# Shaping a minibinder interface against acylphosphatase

The surface of acylphosphatase covered by the binder comprised a glycine-rich loop, an adjoining helix bearing aromatic and basic side chains, a second loop and the end of the chain. The target came from Sordariomycetes, and the binder was a helical protein of 93 residues. All structures and binding outcomes described here were computed, not measured.

Target sequence: MATKRVYFLAHGGMVQGVGFRYFTRHEAKKHNLTGWVRNTDSNQVEGEAQGDDTALAEFLKKVNVGPEGSHVVKLDKEDRDPVDTEKEFVVRR

Starting binder sequence: NNNMSAEEKSLQKQVDAGDAALKRIFDILRKSPTAQEAFAKIKAYARKTGFDKVIAKFMPIPVKEATDNHIFIILDEIDAFQDRLDQRIRALQ

A model of the two together, with the target as the first chain:
């Protein structure tokens, strides 16, 4: 079982104002992932997620779909170094 | 900081109330076994606190039709409103 951390950037269509950040936190908690998510100034949603590599892959599939009413045009992903002491998944402002 | 203007203090009270609402609504979502139960409790909370004016467009939605996504959008809209309040506070400083 391998711990991975991934940065993700969701490009809309429609990713802000549709519950995306709280959908993402909900999915992250379901998959026992830690990290963060926020809205960018450029109509995107970005964050980092960390945990089991299989759970992370399932989580990213959900983020790529997005919540009802969203339209994710593209999901960028970038590997990041894991952090040792992160305990929760938070929505940032 | 005791140097806040009357307008700044009023806006800060609104920020605090919105943050309490976010925390309460997320707690309801986490503790409720279904979206329908959570949504019913959120409406009751909103009526009790006057928050129903803030989420007015969700109040007519029947509980039986409620989904997690309705709740995610409520949270997202409150958080965006809090962002605008924070911006207004910073502009006064």
């Amino acid at each position: 079982m391998a711990t991975k951390r991934v940065y993700f950037l969701a490009h809309g269509g429609m990713v802000q104002g549709v519950g995306f950040r709280y959908f993402t936190r909900h999915e992250a908690k379901k998959h026992n992932l830690t990290g963060w998510v926020r809205n960018t100034d450029s109509n995107q949603v970005e964050g980092e997620a960390q945990g089991d590599d299989t759970a992370l892959a399932e989580f990213l599939k959900k983020v790529n779909v997005g919540p009802e009413g969203s339209h994710v045009v593209k999901l960028d992903k970038e590997d990041r170094d894991p952090v040792d002491t992160e305990k929760e998944f938070v929505v940032r402002r | 900081n005791n140097n806040m203007s009357a307008e700044e203090k009023s806006l800060q009270k609104q920020v605090d109330a919105g943050d309490a609402a976010l925390k309460r609504i997320f707690d309801i979502l986490r503790k409720s076994p279904t979206a329908q139960e959570a949504f019913a409790k959120i409406k009751a909370y909103a009526r009790k606190t006057g928050f129903d004016k803030v989420i007015a467009k969700f109040m007519p939605i029947p509980v039986k039709e409620a989904t997690d996504n309705h709740i995610f959008i409520i949270l997202d809209e409150i958080d965006a409103f809090q962002d605008r309040l924070d911006q207004r506070i910073r502009a006064l400083q």

In the starting model, binder helix 4 lay across target Gly19, Arg21, Tyr22, Phe23 and His26 and reached Glu68 and Arg93. Binder helix 1 met target Arg25, Lys29 and Arg93. Each variant was made from the current lead, the best binder design up to that point, and compared with it.

## The flanks of the interface

The first substitution, Asp83Lys, replaced a helix 4 residue that only grazed target Arg93. According to the prediction, the variant bound worse than the starting design. It had no reliable pose, but a lysine near an arginine may have introduced repulsion.

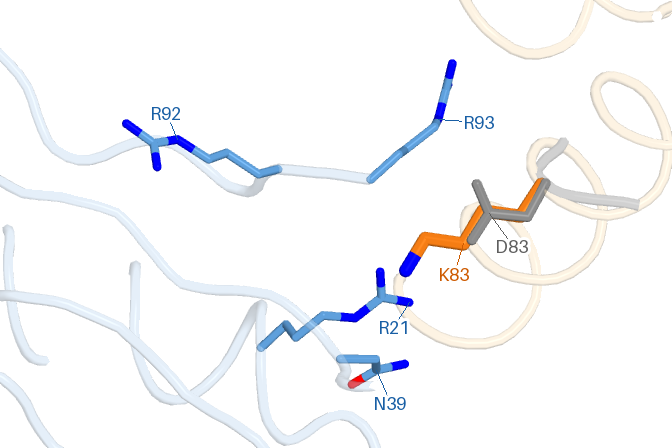
Asp83Lys overlaid on the earlier pose near target Arg21 and Arg93, with the old side chain gray, the new one orange and target residues blue. Throughout, dashed lines are the polar contacts of just the one model drawn; some don't hold up in repeat predictions, and the text doesn't count them.

Phe26Gln removed a helix 1 ring that rested against target Arg25 and Lys29. The substitution was predicted to improve binding greatly, and the variant became the current lead. The glutamine lay against target Tyr22 instead, suggesting that a slimmer, more flexible side chain fitted better beside the target helix.

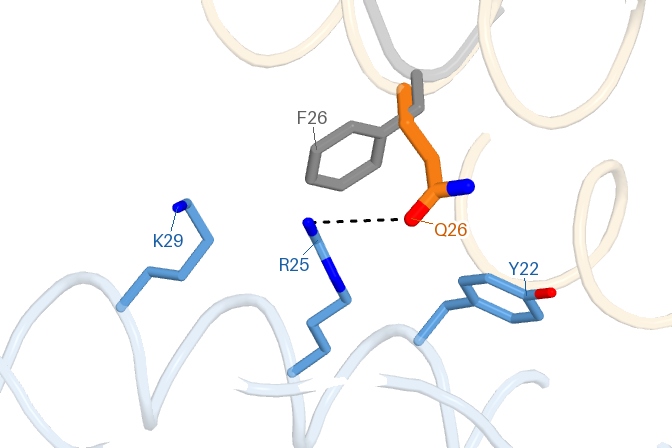
Phe26Gln beside target Tyr22, Arg25 and Lys29.

## The glycine-rich loop and adjoining helix

Asp76His altered a helix 4 residue that hydrogen-bonded to the backbone of target Gly17, Val18 and Gly19 and formed a salt bridge with Arg21. Predicted binding went down. The histidine touched only target Gly17, and new helix 1 contacts with target Arg25 and His26 apparently did not compensate. A carboxylate can accept hydrogen bonds from backbone amides while pairing with an arginine, a combination histidine cannot reproduce.

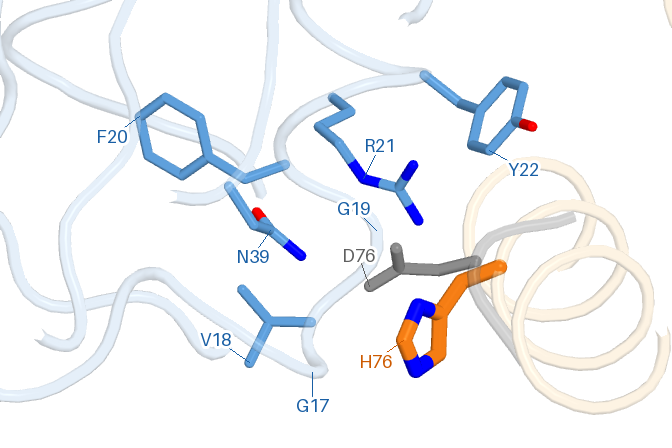
Asp76His at the target loop from Gly17 to Gly19, with Arg21 nearby.

One turn along the helix, Asp79Tyr replaced an acid that formed salt bridges with target Arg21 and Arg93 and a hydrogen bond with Tyr22. Modelled binding was severely impaired, and no dependable pose emerged. Loss of the charge, the bulk of the ring or both may have been responsible.

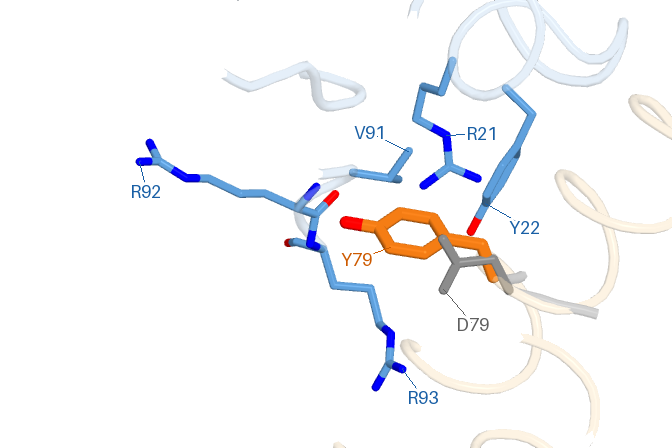
Asp79Tyr overlaid on the earlier pose among target Arg21, Tyr22 and Arg93.

Phe72Asn exchanged a helix 4 ring nestled among target Gly19, Tyr22, Phe23 and His26 for a small amide. The computed verdict was much weaker binding. Of those partners the asparagine kept only Tyr22, which in turn lost contact with binder Gln26. The short polar side chain probably left this largely aromatic patch poorly covered.

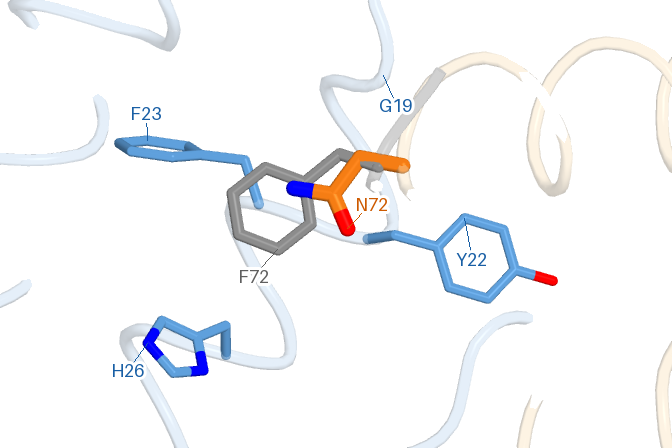
Phe72Asn facing target Gly19, Tyr22, Phe23 and His26.

Asp79Lys reversed the charge that linked target Arg21 and Arg93. The predicted advantage lay heavily with the current lead. The lysine lay against target Arg21, Tyr22 and Val91, but the salt bridges and the hydrogen bond were gone. Packing alone seemed a poor replacement for an acid between arginines.

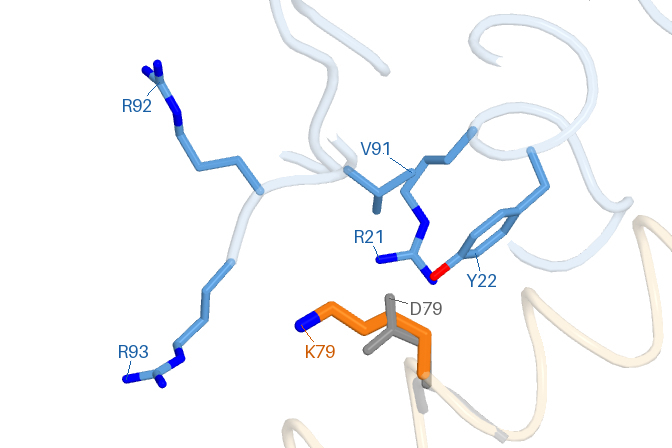
Asp79Lys among target Arg21, Tyr22, Val91 and Arg93.

The next variant combined Asp76Val, at the residue holding the target loop and Arg21, with Asp83Glu, at the fringe of target Arg93. It was predicted to bind far worse than the current lead and could not be placed with confidence. Valine's lack of hydrogen-bonding groups offered a likely cause, although the two substitutions were not separated.

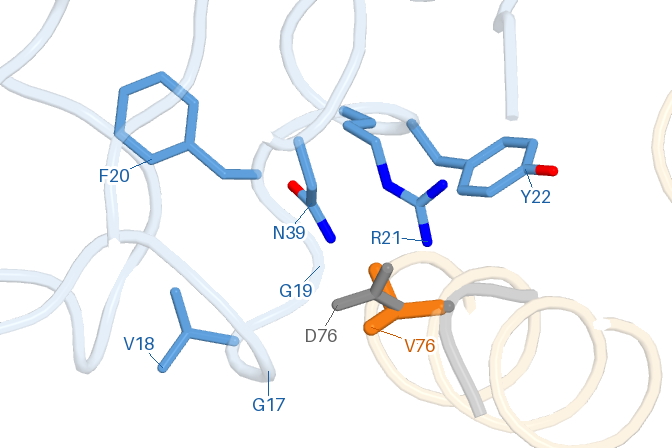
Asp76Val overlaid on the earlier pose near target Gly17, Val18, Gly19 and Arg21.

## The two loops and the aromatic patch

Leu22Lys and Ile73Arg were introduced together. On helix 1, Leu22 had brushed target Tyr22 and Arg93, while on helix 4, Ile73 had rested on target Val18. The pair greatly improved predicted binding, and both were carried forward.

Binder Arg73 kept the contact with target Val18 and added a hydrogen bond to the backbone of Glu68. Target Arg93 exchanged its salt bridge with binder Asp19 for one with Asp83 and also met binder Gln82. Against these gains, binder Lys22 sat near the like charge of target Arg93, and binder Asp76 lost its hydrogen bond to target Gly17. The new interactions may have outweighed the costs, but neither substitution could be credited alone.

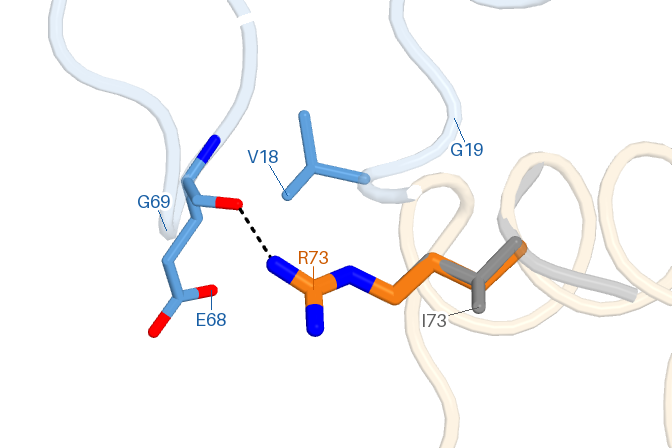
Ile73Arg beside target Val18, Gly19 and Glu68.

Asp76Thr replaced the aspartate that still held the backbone of target Val18 and Gly19 and paired with Arg21. Computed binding fell. The threonine merely touched target Gly17, suggesting that a neutral hydroxyl could not stand in for the carboxylate.

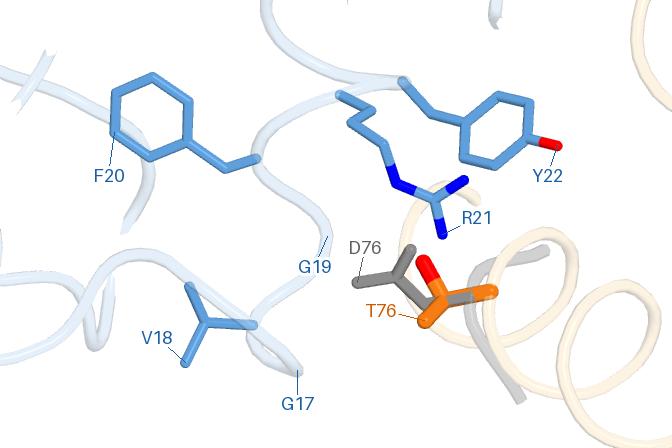
Asp76Thr near target Gly17, Val18, Gly19 and Arg21.

Asp76Trp put a large aromatic group in place of the same loop-binding acid. Binding was badly impaired in the prediction, which gave no trustworthy pose. The indole could not form a salt bridge and was probably too bulky to sit so near the target backbone.

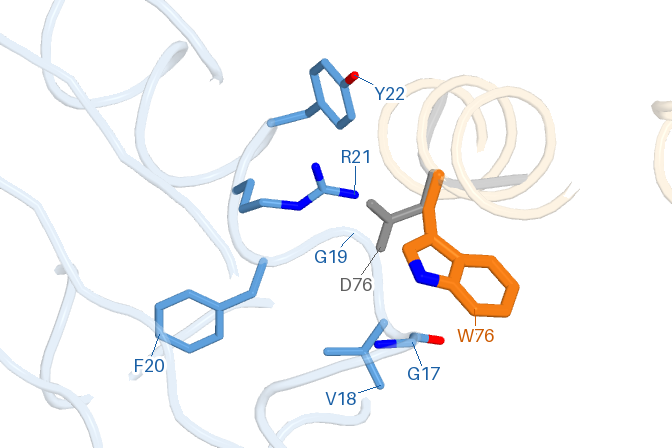
Asp76Trp alongside target Gly17 through Tyr22.

Phe72Glu substituted an acid for the ring that covered target Gly19, Tyr22, Phe23 and His26. The modelled verdict was a large loss of binding, with the pose left uncertain. Although the target carried several arginines nearby, this patch probably offered little return for stripping water from a charged group.

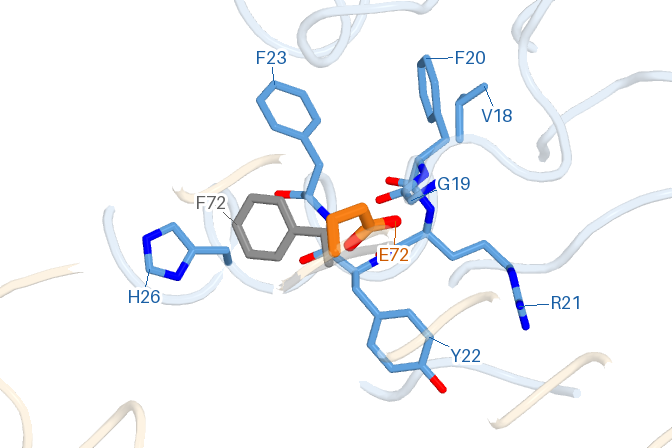
Phe72Glu overlaid on the earlier pose at target Gly19, Tyr22, Phe23 and His26.

Phe72Ile changed the same ring and was paired with Asp86Tyr, at a helix 4 residue salt-bridged to target Arg93. The prediction favored the current lead by a wide margin and yielded no reliable placement. Isoleucine may have been a poor match for a surface suited to a flat ring, but removal of the acid could also have explained the result.

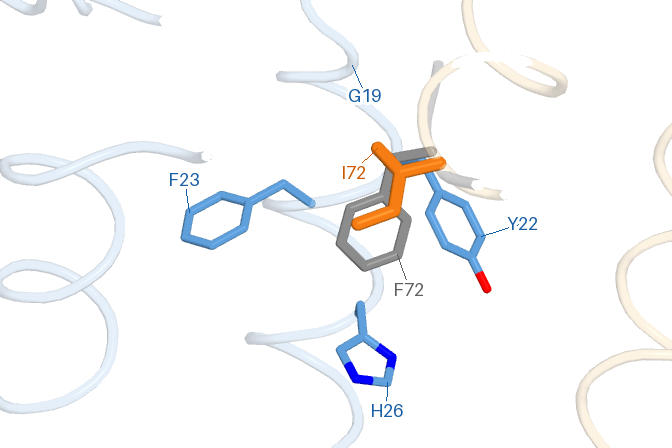
Phe72Ile facing target Gly19, Tyr22, Phe23 and His26.

## Around target Tyr22 and Arg93

Leu75His and Asp79Asn changed two helix 4 residues that lay against target Tyr22. The aspartate also hydrogen-bonded to that tyrosine, paired with target Arg21 and touched Arg93. According to the model, the variant bound far worse, and its pose was unresolved. It had given up both a hydrophobic side chain and a negative charge, and either loss may have mattered.

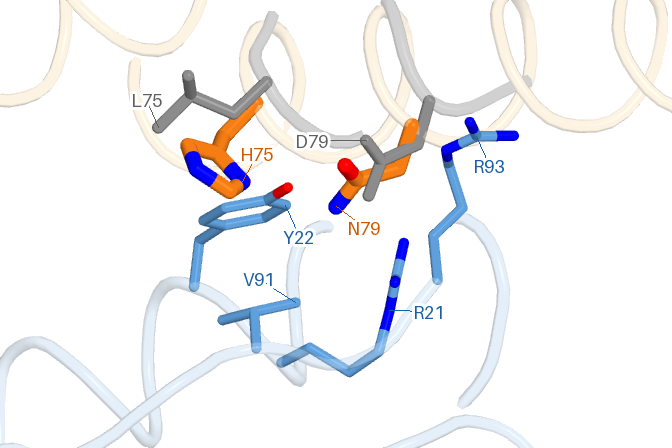
Leu75His and Asp79Asn overlaid on the earlier pose near target Arg21, Tyr22 and Arg93.

Gln82Trp enlarged a helix 4 side chain that leaned on target Arg93. The substitution was predicted to impair binding. The tryptophan kept that contact, while target Tyr22 gained a hydrogen bond from binder Lys22 and lost touch with binder Gln26. These mixed changes did not clearly explain the decline.

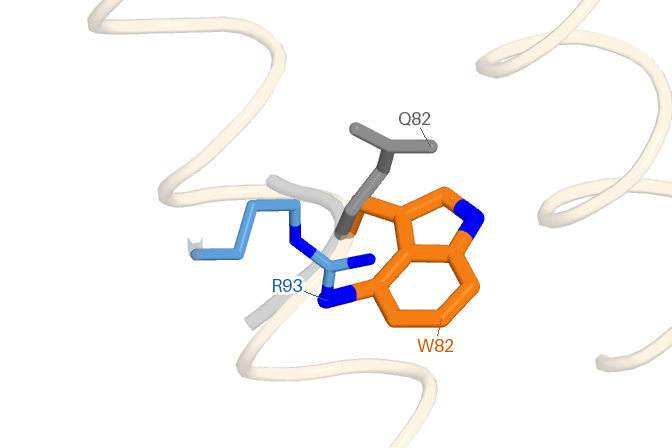
Gln82Trp beside target Arg93.

## Along the target loops and helix

Asn69Tyr replaced a helix 4 residue that, in the current lead, only skimmed target Phe23, Pro67 and Glu68. Predicted binding was essentially flat, and the substitution was not kept. The tyrosine settled against those same residues, but binder Arg73 lost its hydrogen bond to target Glu68, so gain and loss may have cancelled.

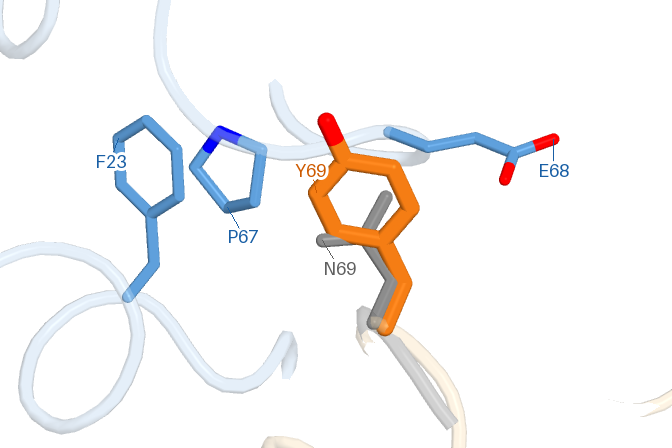
Asn69Tyr near target Phe23, Pro67 and Glu68.

Asp76Ser shortened the side chain that engaged target Val18, Gly19 and Arg21. Modelled binding was impaired. The serine made only glancing contact with target Gly19, Arg21 and Tyr22, and binder Gln26 parted from that tyrosine. As with the other replacements here, the missing carboxylate was the likely cause.

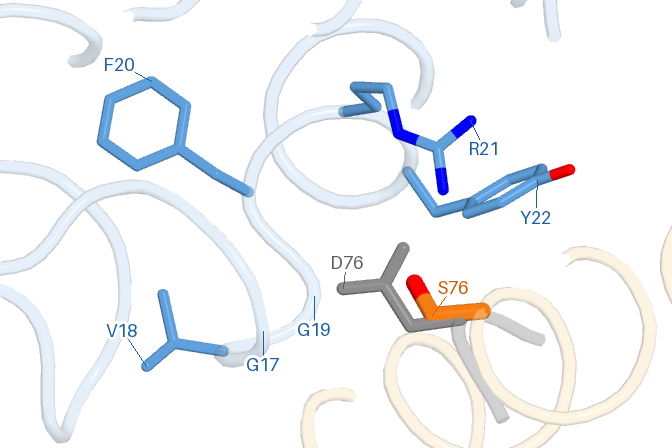
Asp76Ser near target Val18, Gly19, Arg21 and Tyr22.

Gln26Leu replaced the helix 1 glutamine, which by then rested on target Tyr22 and hydrogen-bonded to Arg25. The computed verdict was improved binding, and the variant became the current lead. The leucine lay against target Arg25, and binder Gln82 gained a hydrogen bond to target Arg93. Leucine may have suited the hydrocarbon portion of the Arg25 side chain without the bulk of the original phenylalanine.

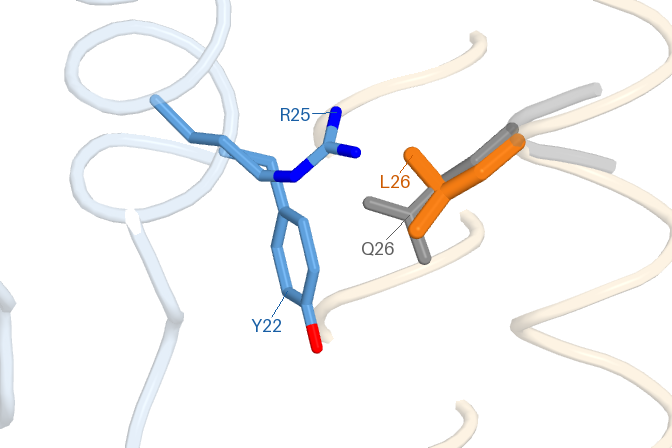
Gln26Leu beside target Tyr22 and Arg25.

## The interface as a whole

The best design carried Leu22Lys, Phe26Leu and Ile73Arg relative to the start. It was predicted to bind far better than the starting design, and its interface was modelled with confidence.

Final binder sequence: NNNMSAEEKSLQKQVDAGDAAKKRILDILRKSPTAQEAFAKIKAYARKTGFDKVIAKFMPIPVKEATDNHIFRILDEIDAFQDRLDQRIRALQ

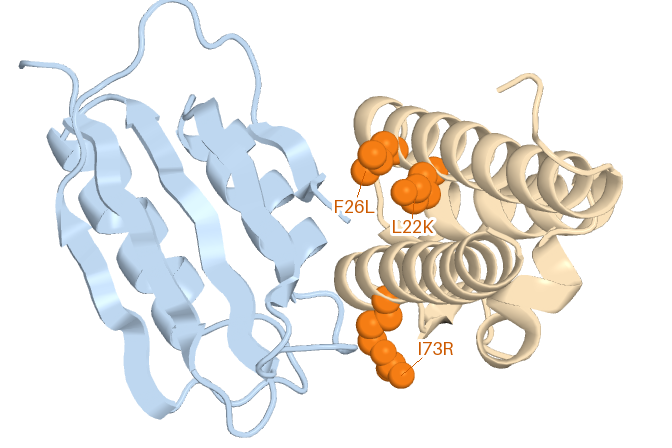
The final complex, with the target pale blue, the binder pale orange and side chains that differ from the start as orange spheres.

The predictions favored a binder whose helix 4 presented an aromatic anchor followed by a row of acids. Binder Phe72 covered target Gly19, Tyr22, Phe23 and His26, with binder Leu75 also resting on the tyrosine. Binder Asp76 engaged the target loop backbone and Arg21, while binder Asp79 joined target Arg21 and Tyr22. Farther along, binder Asp83 and Asp86 formed salt bridges with target Arg93, and binder Gln82 hydrogen-bonded to it.

At the binder's edges, the predictions preferred leucine to glutamine at position 26, and glutamine to phenylalanine. They favored Lys22 and Arg73 as a pair and accepted either asparagine or tyrosine at position 69. They weighed against a small polar or acidic residue at 72, every tested replacement of the aspartates at 76 and 79, tryptophan at 82 and lysine at 83.